Scientist: The target is a DUF5333 domain-containing protein from Rhodobacterales, possibly just one domain of it.

Its sequence is: MTIRRTTRSLALSAFVAPVLMMSATHGAAASLSENKTINDGLFAIAAADEIRKTCPSIDARMLKALGFLNSLESHARQQGYSKREIDDFVDSKADKKRLEKRAADYLAAKGAVSARPETYCTVGRAEIAANSQIGALLKAK

The starting binder is a 115-residue nanobody: QLQLVESGGGLVQAGGSMRLSCAASRNIIDYIMGWHRQAPGKQRELVAKISGDRTNYADSVKGRFTISRDNTKNTVYLQMNSLKVEDTAVYYCAAQKSLLDGLYWGQGTQVTVSS

A model of the two together, with the target as the first chain:
């Protein structure tokens, strides 16, 4: 197993700035596709979107989901990713497909069956009841 | 690339009605379409959204505002009745394909409700 983790450290400036940013500068920065916090957050959004799409009795909390997406972008900026790196990741079809597959696999493991949409409602209600990261983006109608 | 153009804003007396339109440059059947508003000095807030046949409204506008769409014209409407001075804002049309995607925004249309 190869360890590929890249650490970013807070760079403290001598000019007592009100914003502290942890960064580790080196020749190769980890891609956003390898960032656990960002990808786990986007996974939760992808799973919520699949439940919203498939279960008619569950809706998405659109503003909460947007706020969460914005917080993930802010987190990436605090870790030192540039606007261009973030935009390229957001526009990446390969990364979107990977996140959607991860979401589909998770939901299937929880009992969702694509041929039976009502199974997504059962999974979605369980996520809501558990107040999981996925459930926090949803509400029952 | 999806372009959104709002129209129908203007000046209206409190208690009056107004209809906003949002013309989309492409088919919108698979989009979550919404109206947001931003009053001076306030954060932008969701007013109403429509996805398929499902609609949702902010509590402040329930019973007064109705979102609808005509997919054959690629157009979304906001019917605003019983307008209040507090409804004064710039109204923005928004479109989103999925929760993972960002929003497309229109340029906004001003709605001013006078007492």
């Amino acid at each position: 197993m190869t360890i590929r983790r890249t650490t970013r450290s807070l760079a403290l400036s001598a000019f007592v700035a009100p914003v502290l940013m942890m960064s580790a500068t080196h020749g190769a920065a980890a891609s956003l596709s390898e960032n656990k916090t960002i990808n786990d957050g986007l996974f939760a959004i992808a799973a919520a979107d699949e439940i919203r799409k498939t279960c008619p009795s569950i809706d998405a909390r659109m503003l909460k989901a947007l706020g969460f997406l914005n917080s993930l972008e802010s987190h990436a900026r605090q870790q030192g990713y540039s606007k261009r790196e973030i935009d390229d990741f957001v526009d990446s079809k390969a990364d979107k497909k990977r996140l959607e597959k991860r979401a589909a696999d998770y939901l299937a493991a929880k009992g969702a069956v694509s041929a039976r949409p009502e199974t997504y409602c059962t999974v979605g209600r369980a996520e809501i009841a558990a107040n999981s990261q996925i459930g926090a983006l949803l509400k029952a109608k | 690339q999806l372009q959104l153009v709002e129209s129908g804003g203007g000046l209206v007396q409190a208690g009056g009605s107004m209809r906003l339109s949002c013309a989309a440059s492409r088919n919108i059947i698979d989009y979550i379409m919404g109206w947001h508003r931003q009053a001076p000095g306030k954060q932008r807030e969701l007013v109403a959204k429509i996805s398929g046949d499902r609609t949702n409204y902010a509590d402040s506008v329930k019973g007064r505002f109705t979102i609808s769409r005509d997919n054959t014209k690629n157009t979304v409407y906001l019917q605003m009745n019983s307008l209040k001075v507090e409804d004064t804002a710039v109204y923005y049309c928004a479109a989103q394909k999925s929760l993972l995607d960002g929003l497309y925004w229109g340029q906004g249309t001003q709605v001013t409700v006078s007492s």

Where does it sit?

Colleague: On a mostly helical site that mixes hydrophobic side chains with charged ones. The structures and binding outcomes here are all computed, not measured. Numbering runs sequentially along each chain, without an antibody scheme. Each variant is made from, and compared with, the best design so far, called the reference.

Scientist: Binder Arg54, in CDR2, hydrogen-bonds to the backbone of target Arg52 and Cys55 and rests against Pro56, with its charge close to Arg52's. Is p.Arg54Ser an improvement or a regression?

Colleague: A large predicted regression. No reliable docked arrangement emerges. Serine removes the like charge, but is probably too short to keep the backbone hydrogen bonds.

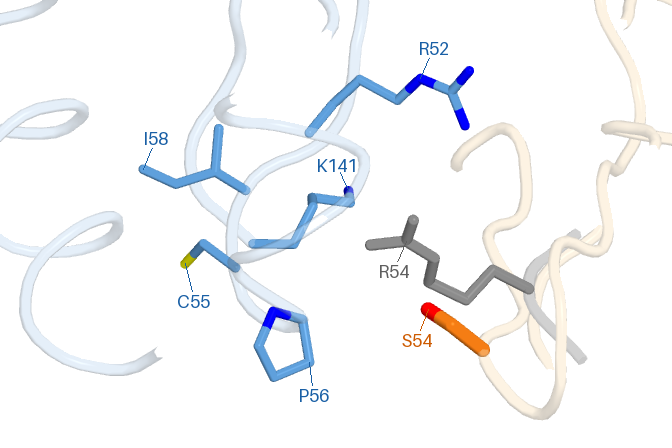
The p.Arg54Ser mutation, with the old side chain gray, the new one orange, and target residues including Arg52, Cys55 and Pro56 blue. Each close-up shows one of several predicted models, with close polar atoms joined by dashes; the text counts only contacts that most of the models share.

Scientist: Binder Asp101, in CDR3, forms a salt bridge with target Lys96. What happens with p.Asp101Gln?

Colleague: Predicted binding decreases sharply, and the nanobody's placement becomes uncertain. Glutamine can hydrogen-bond but is neutral, which suggests the charge matters.

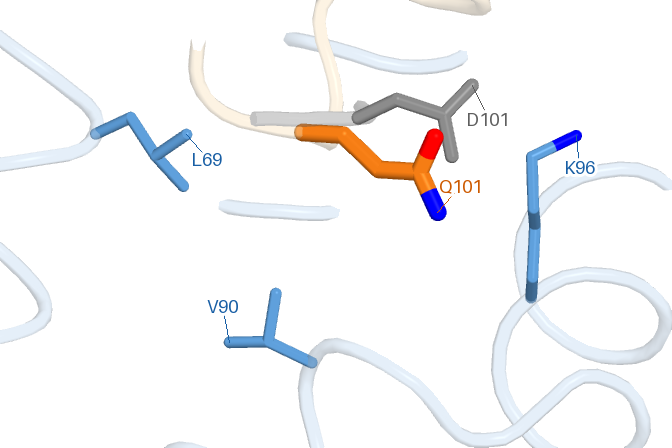
The p.Asp101Gln mutation with target Leu69, Val90 and Lys96.

Scientist: Binder Leu99, in CDR3, nestles among target Ala48, Asp49, Ala60 and Ala65, and its backbone hydrogen-bonds to Asp49. Which binds more tightly, p.Leu99Val or the reference?

Colleague: The reference is predicted to, by far. The variant cannot be placed with confidence. Valine is shorter and branches next to the backbone, so it may fill this pocket poorly.

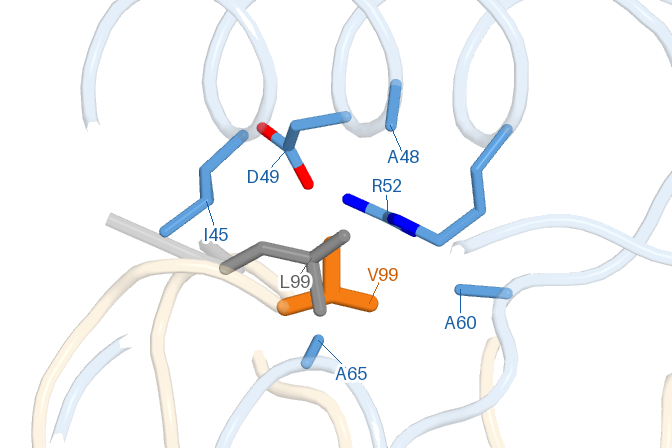
The p.Leu99Val variant laid onto the earlier pose, with target Ala48, Asp49, Ala60 and Ala65.

Scientist: Binder Leu103, in CDR3, lies against target Met62 and Leu66. In what direction, if any, would p.Leu103Phe move binding?

Colleague: Steeply downward in the prediction, with no dependable complex to inspect. A rigid aromatic ring may be too bulky for that space.

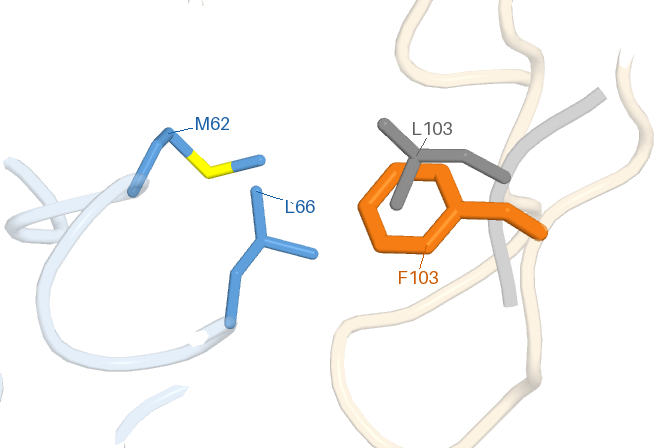
The p.Leu103Phe mutation with target Met62 and Leu66.

Scientist: Binder Ser51, in CDR2, only grazes target Arg52. What would you expect p.Ser51Asp to do to binding?

Colleague: Probably strengthen it, according to the prediction. Asp51 forms a salt bridge with target Arg52, and turning a marginal contact into a charge pair likely explains the gain. This variant becomes the reference.

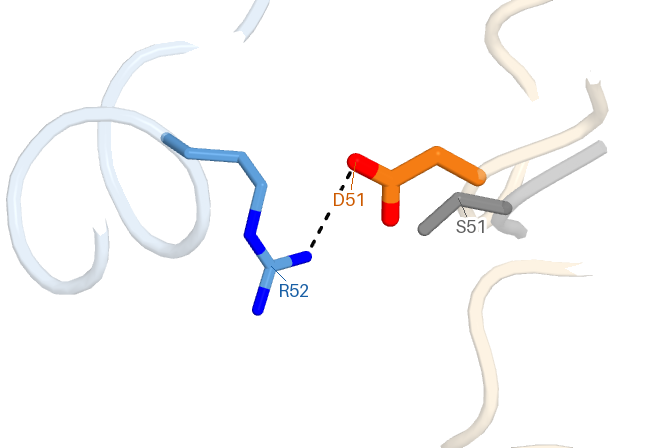
The p.Ser51Asp mutation with target Arg52.

Scientist: Binder Ile32, in CDR1, touches target Arg52 and Met62, while binder Asn56, in CDR2, hydrogen-bonds to target Asp59. Is p.Ile32Lys/p.Asn56Asp an improvement or a regression?

Colleague: A major regression in predicted binding, leaving the docking unresolved. Lysine would sit beside an arginine and aspartate beside an aspartate. Either repulsion could be responsible, or both.

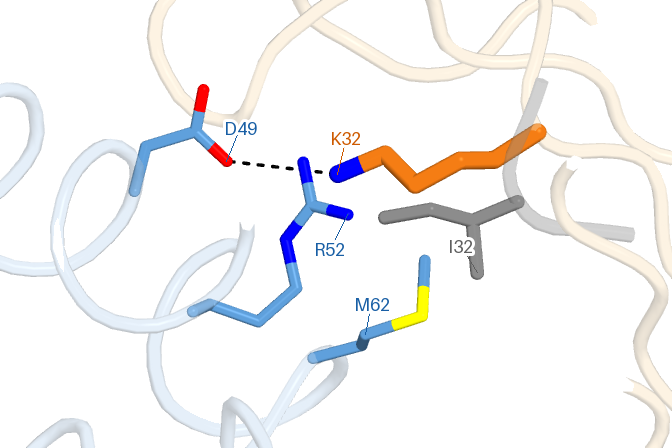
The p.Ile32Lys mutation with target Asp49, Arg52 and Met62.

Scientist: Binder Asp53, in CDR2, has no lasting contact with the target. What happens with p.Asp53Gly?

Colleague: Predicted binding stays about where it is. Glycine makes no steady contact either, so this side chain seems to contribute little. The reference keeps Asp53.

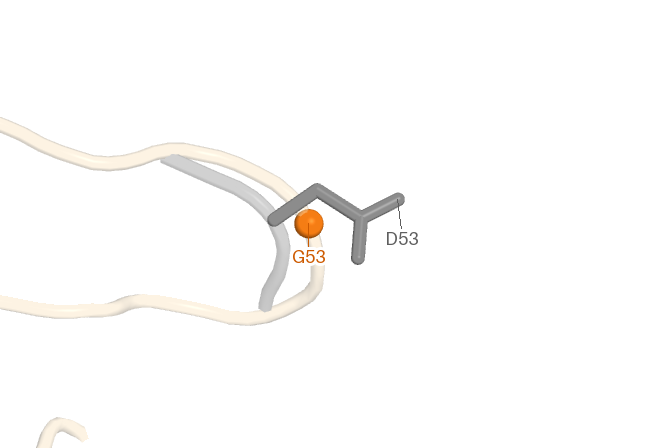
The p.Asp53Gly mutation, with no target residue near enough to draw.

Scientist: In CDR3, binder Gln96 leans on target Met62, and binder Leu100 on target Leu42, Ile45, Ala46 and Lys96. Which binds more tightly, p.Gln96Leu/p.Leu100Lys or the reference?

Colleague: The reference, by a wide computed margin. The variant has no trustworthy placement. Lys100 would bring a charge onto a hydrophobic patch near target Lys96, a plausible penalty, but losing the binder's polar glutamine could also matter.

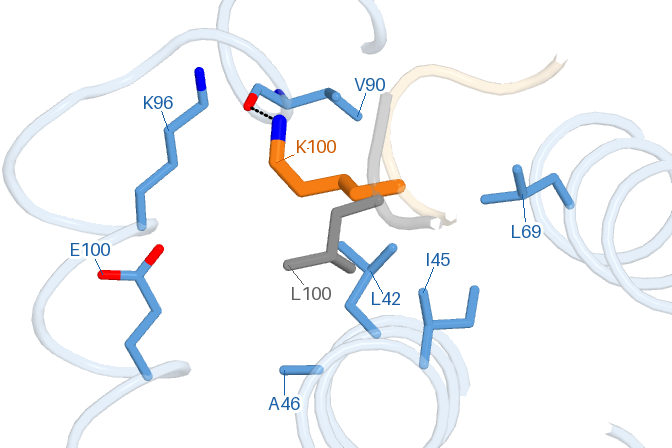
The p.Leu100Lys mutation with target Leu42, Ile45, Ala46 and Lys96.

Scientist: Binder Asp51 pairs with target Arg52. Which way, if any, would p.Asp51Tyr move binding?

Colleague: Far downward, as modelled. Tyr51 rests against target Lys53, and the salt bridge is gone. Binder Arg54 no longer has its charge near target Arg52, but also loses its hydrogen bond to the Cys55 backbone. The ring's contact apparently cannot repay those lost bonds.

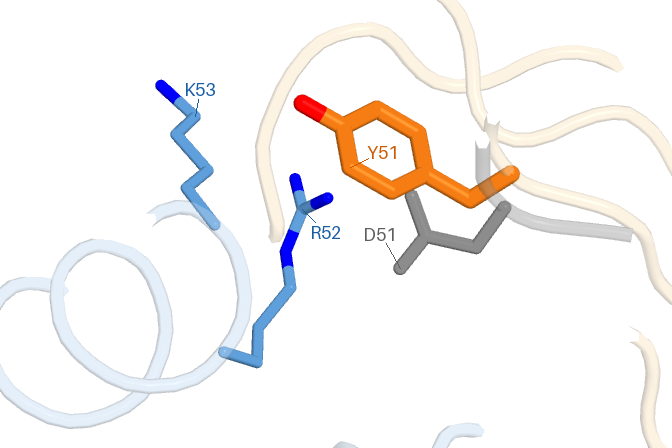
The p.Asp51Tyr mutation with target Arg52 and Lys53.

Scientist: Binder Asn56 hydrogen-bonds to target Asp59, and binder Gly102, in CDR3, makes no steady contact. What would you expect from p.Asn56Ser/p.Gly102Pro?

Colleague: Stronger binding is the prediction. Ser56 keeps the hydrogen bond, and Pro102 has no regular target partner. Elsewhere, binder Lys49 gains packing against target Asp59, and framework Trp105 against target Leu63, while binder Leu100 loses touch with target Leu42. Proline may stiffen CDR3, and serine may let CDR2 settle closer, but their effects cannot be separated. Both join Asp51 in the reference.

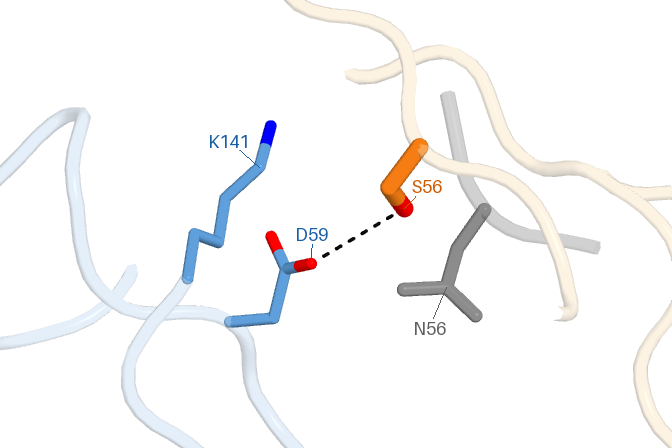
The p.Asn56Ser mutation with target Asp59 and Lys141.

Scientist: Back at binder Asp51 and its bridge to target Arg52, is p.Asp51Trp an improvement or a regression?

Colleague: A large computed regression. Trp51 hydrogen-bonds to target Asp59 and presses against it and Met62, and the nanobody shifts. Other new contacts appear, but binder Lys49 loses its packing with target Asp59 and its hydrogen bond to the Ala60 backbone, and framework His36 leaves target Leu63. The new contacts seem a poor trade for the salt bridge and the earlier fit.

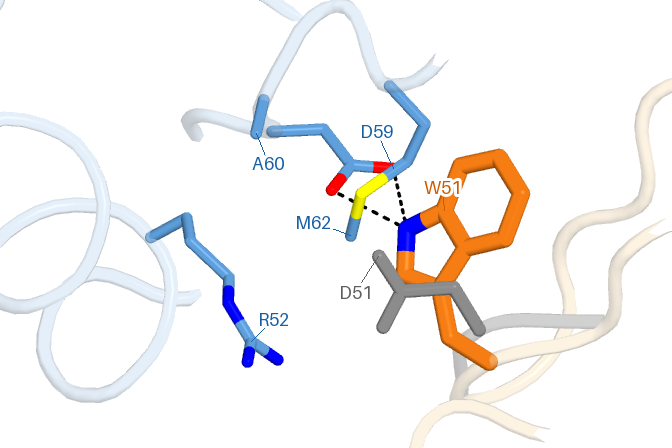
The p.Asp51Trp mutation, with the old binder laid onto the new pose beside target Arg52, Asp59, Ala60 and Met62.

Scientist: Binder Leu99 now contacts target Ala48, Asp49, Ala60, Met62 and Ala65, and binder Leu100 covers target Ile45 and Ala46. What happens with p.Leu99Lys/p.Leu100Ile?

Colleague: Expected binding falls a long way, and no convincing complex forms in the model. Burying lysine in a largely nonpolar pocket is a likely cost, though isoleucine's different branching may contribute.

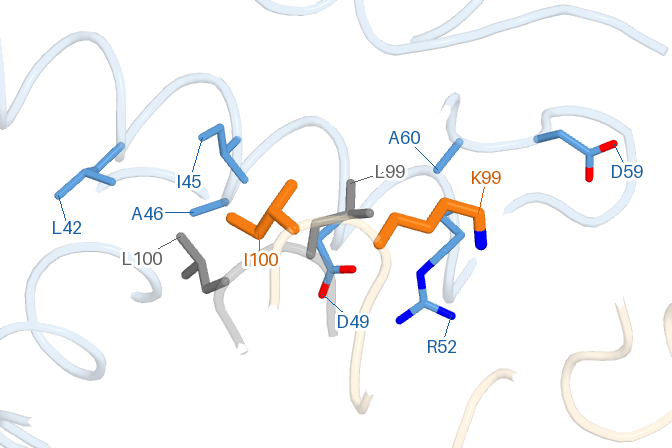
The p.Leu99Lys/p.Leu100Ile variant laid onto the earlier pose, with target Ile45, Ala46, Asp49 and Ala60.

Scientist: Binder Ile32 meets target Arg52 and Met62, while binder Leu103 now just brushes target Met62, Leu63 and Leu66. Which binds more tightly, p.Ile32Met/p.Leu103Ile or the reference?

Colleague: Neither; they look equivalent in the prediction. Met32 keeps the same partners, Ile103 sits against target Leu66, and binder Lys49 loses its packing with target Asp59. These similarly sized hydrophobic replacements appear tolerated, at least together. The reference is unchanged.

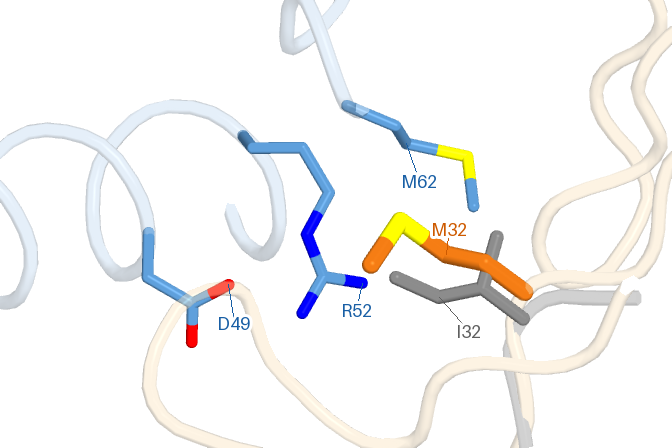
The p.Ile32Met mutation with target Asp49, Arg52 and Met62.

Scientist: With binder Leu100 on target Ile45 and Ala46, in what direction would p.Leu100Met move binding?

Colleague: No clear direction; computed binding stays put. Met100 keeps both contacts and also reaches Lys96 and Leu99 of the target. Methionine probably covers the patch about as well, with no evident benefit from its reach. The reference retains leucine.

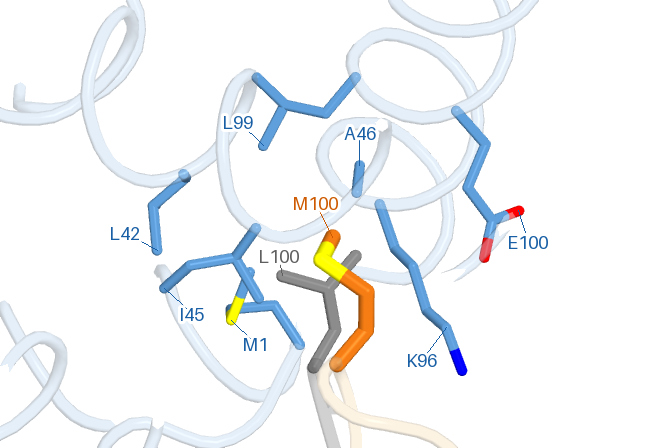
The p.Leu100Met mutation with target Ile45, Ala46, Lys96 and Leu99.

Scientist: Binder Ser98, in CDR3, skims target Asp49, Arg52 and Lys96, and binder Asp101 pairs with that lysine. What would you expect p.Ser98Gly/p.Asp101Gly to do to binding?

Colleague: I would expect it to weaken greatly. Gly98 still grazes target Asp49 and Arg52, but Gly101 has no stable contact. Losing the salt bridge is a likely cause, consistent with p.Asp101Gln, and two glycines may also loosen the loop.

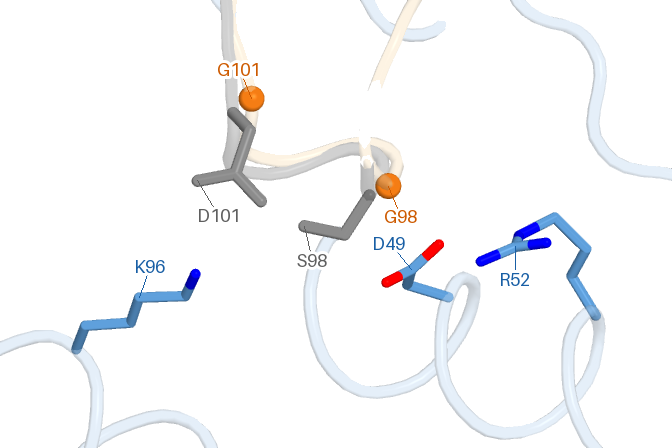
The p.Ser98Gly/p.Asp101Gly mutations with target Asp49, Arg52 and Lys96.

Scientist: Take binder Leu100 again, against target Ile45 and Ala46. Is p.Leu100Asn an improvement or a regression?

Colleague: A predicted regression. Asn100 makes only glancing contact with target Ile45, Ala46, Lys96 and Glu100. Since methionine is tolerated, the polar amide probably lacks the hydrophobic surface this patch favors.

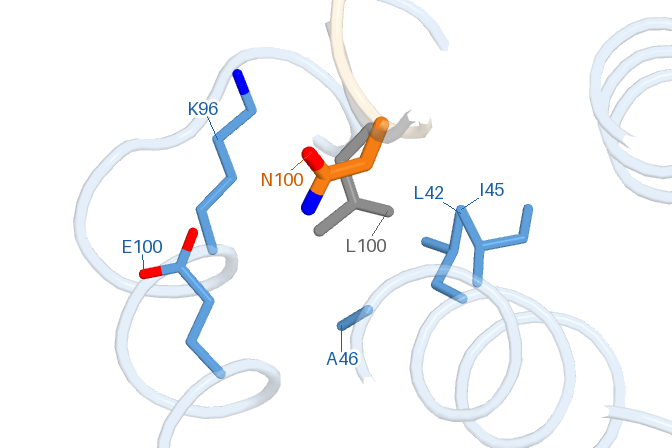
The p.Leu100Asn mutation with target Ile45, Ala46, Lys96 and Glu100.

Scientist: Binder Ser56 hydrogen-bonds to target Asp59, and binder Leu99 occupies the pocket around target Ala48, Ala60 and Ala65. What happens with p.Ser56Leu/p.Leu99Ile?

Colleague: Modelled binding drops steeply, and the binder's position is left in doubt. Leucine's side chain cannot make serine's hydrogen bond, while isoleucine branches near the backbone, as valine does. Either could explain the drop.

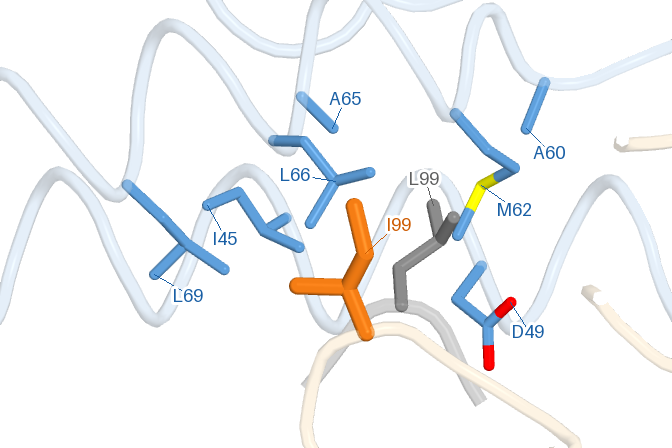
The p.Leu99Ile mutation with target Asp49, Ala60, Met62 and Ala65.

Scientist: Which design comes out best overall?

Colleague: The one carrying p.Ser51Asp/p.Asn56Ser/p.Gly102Pro. Its predicted binding is far better than the starting design's, and its interface is modelled with confidence.

Its sequence is: QLQLVESGGGLVQAGGSMRLSCAASRNIIDYIMGWHRQAPGKQRELVAKIDGDRTSYADSVKGRFTISRDNTKNTVYLQMNSLKVEDTAVYYCAAQKSLLDPLYWGQGTQVTVSS

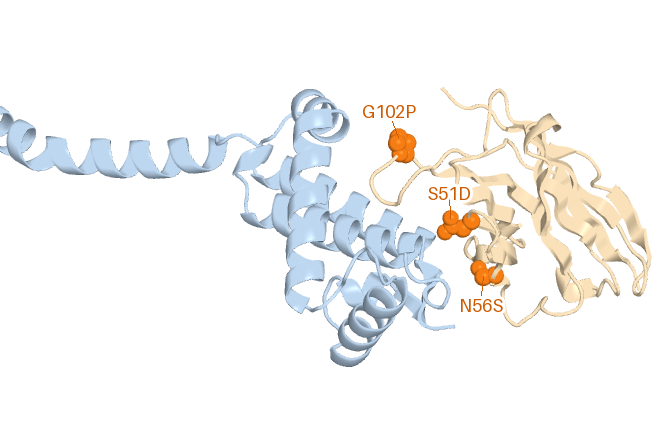
The whole final complex, with the target pale blue, the binder pale orange and the side chains that differ from the start as orange spheres.

Scientist: So what does this target want from a binder?

Colleague: The predictions favor a closely fitted hydrophobic center supported by two salt bridges. Binder position 99 prefers leucine for the pocket around target Ala48, Ala60 and Ala65, and binder position 100 takes leucine or methionine over target Ile45 and Ala46. Binder Asp51 and Asp101 supply negative charges for target Arg52 and Lys96, respectively.

In CDR2, they favor long hydrogen-bond donors, Arg54 and the unvaried Lys49, reaching the target backbone at Cys55 and Ala60. A small polar residue at binder position 56 suits target Asp59, with serine doing well alongside binder Pro102. Target Met62 is covered by binder residues including Ile32 and Gln96, and target Leu63 by framework His36 and Trp105.

The predictions argue against removing either salt bridge, shortening binder Arg54 or Leu99, making position 100 polar, or putting an aromatic ring at 51 or 103. Lysine at binder position 32 and aspartate at 56, each facing a like charge, also look unfavorable, though that evidence comes only from the pair together.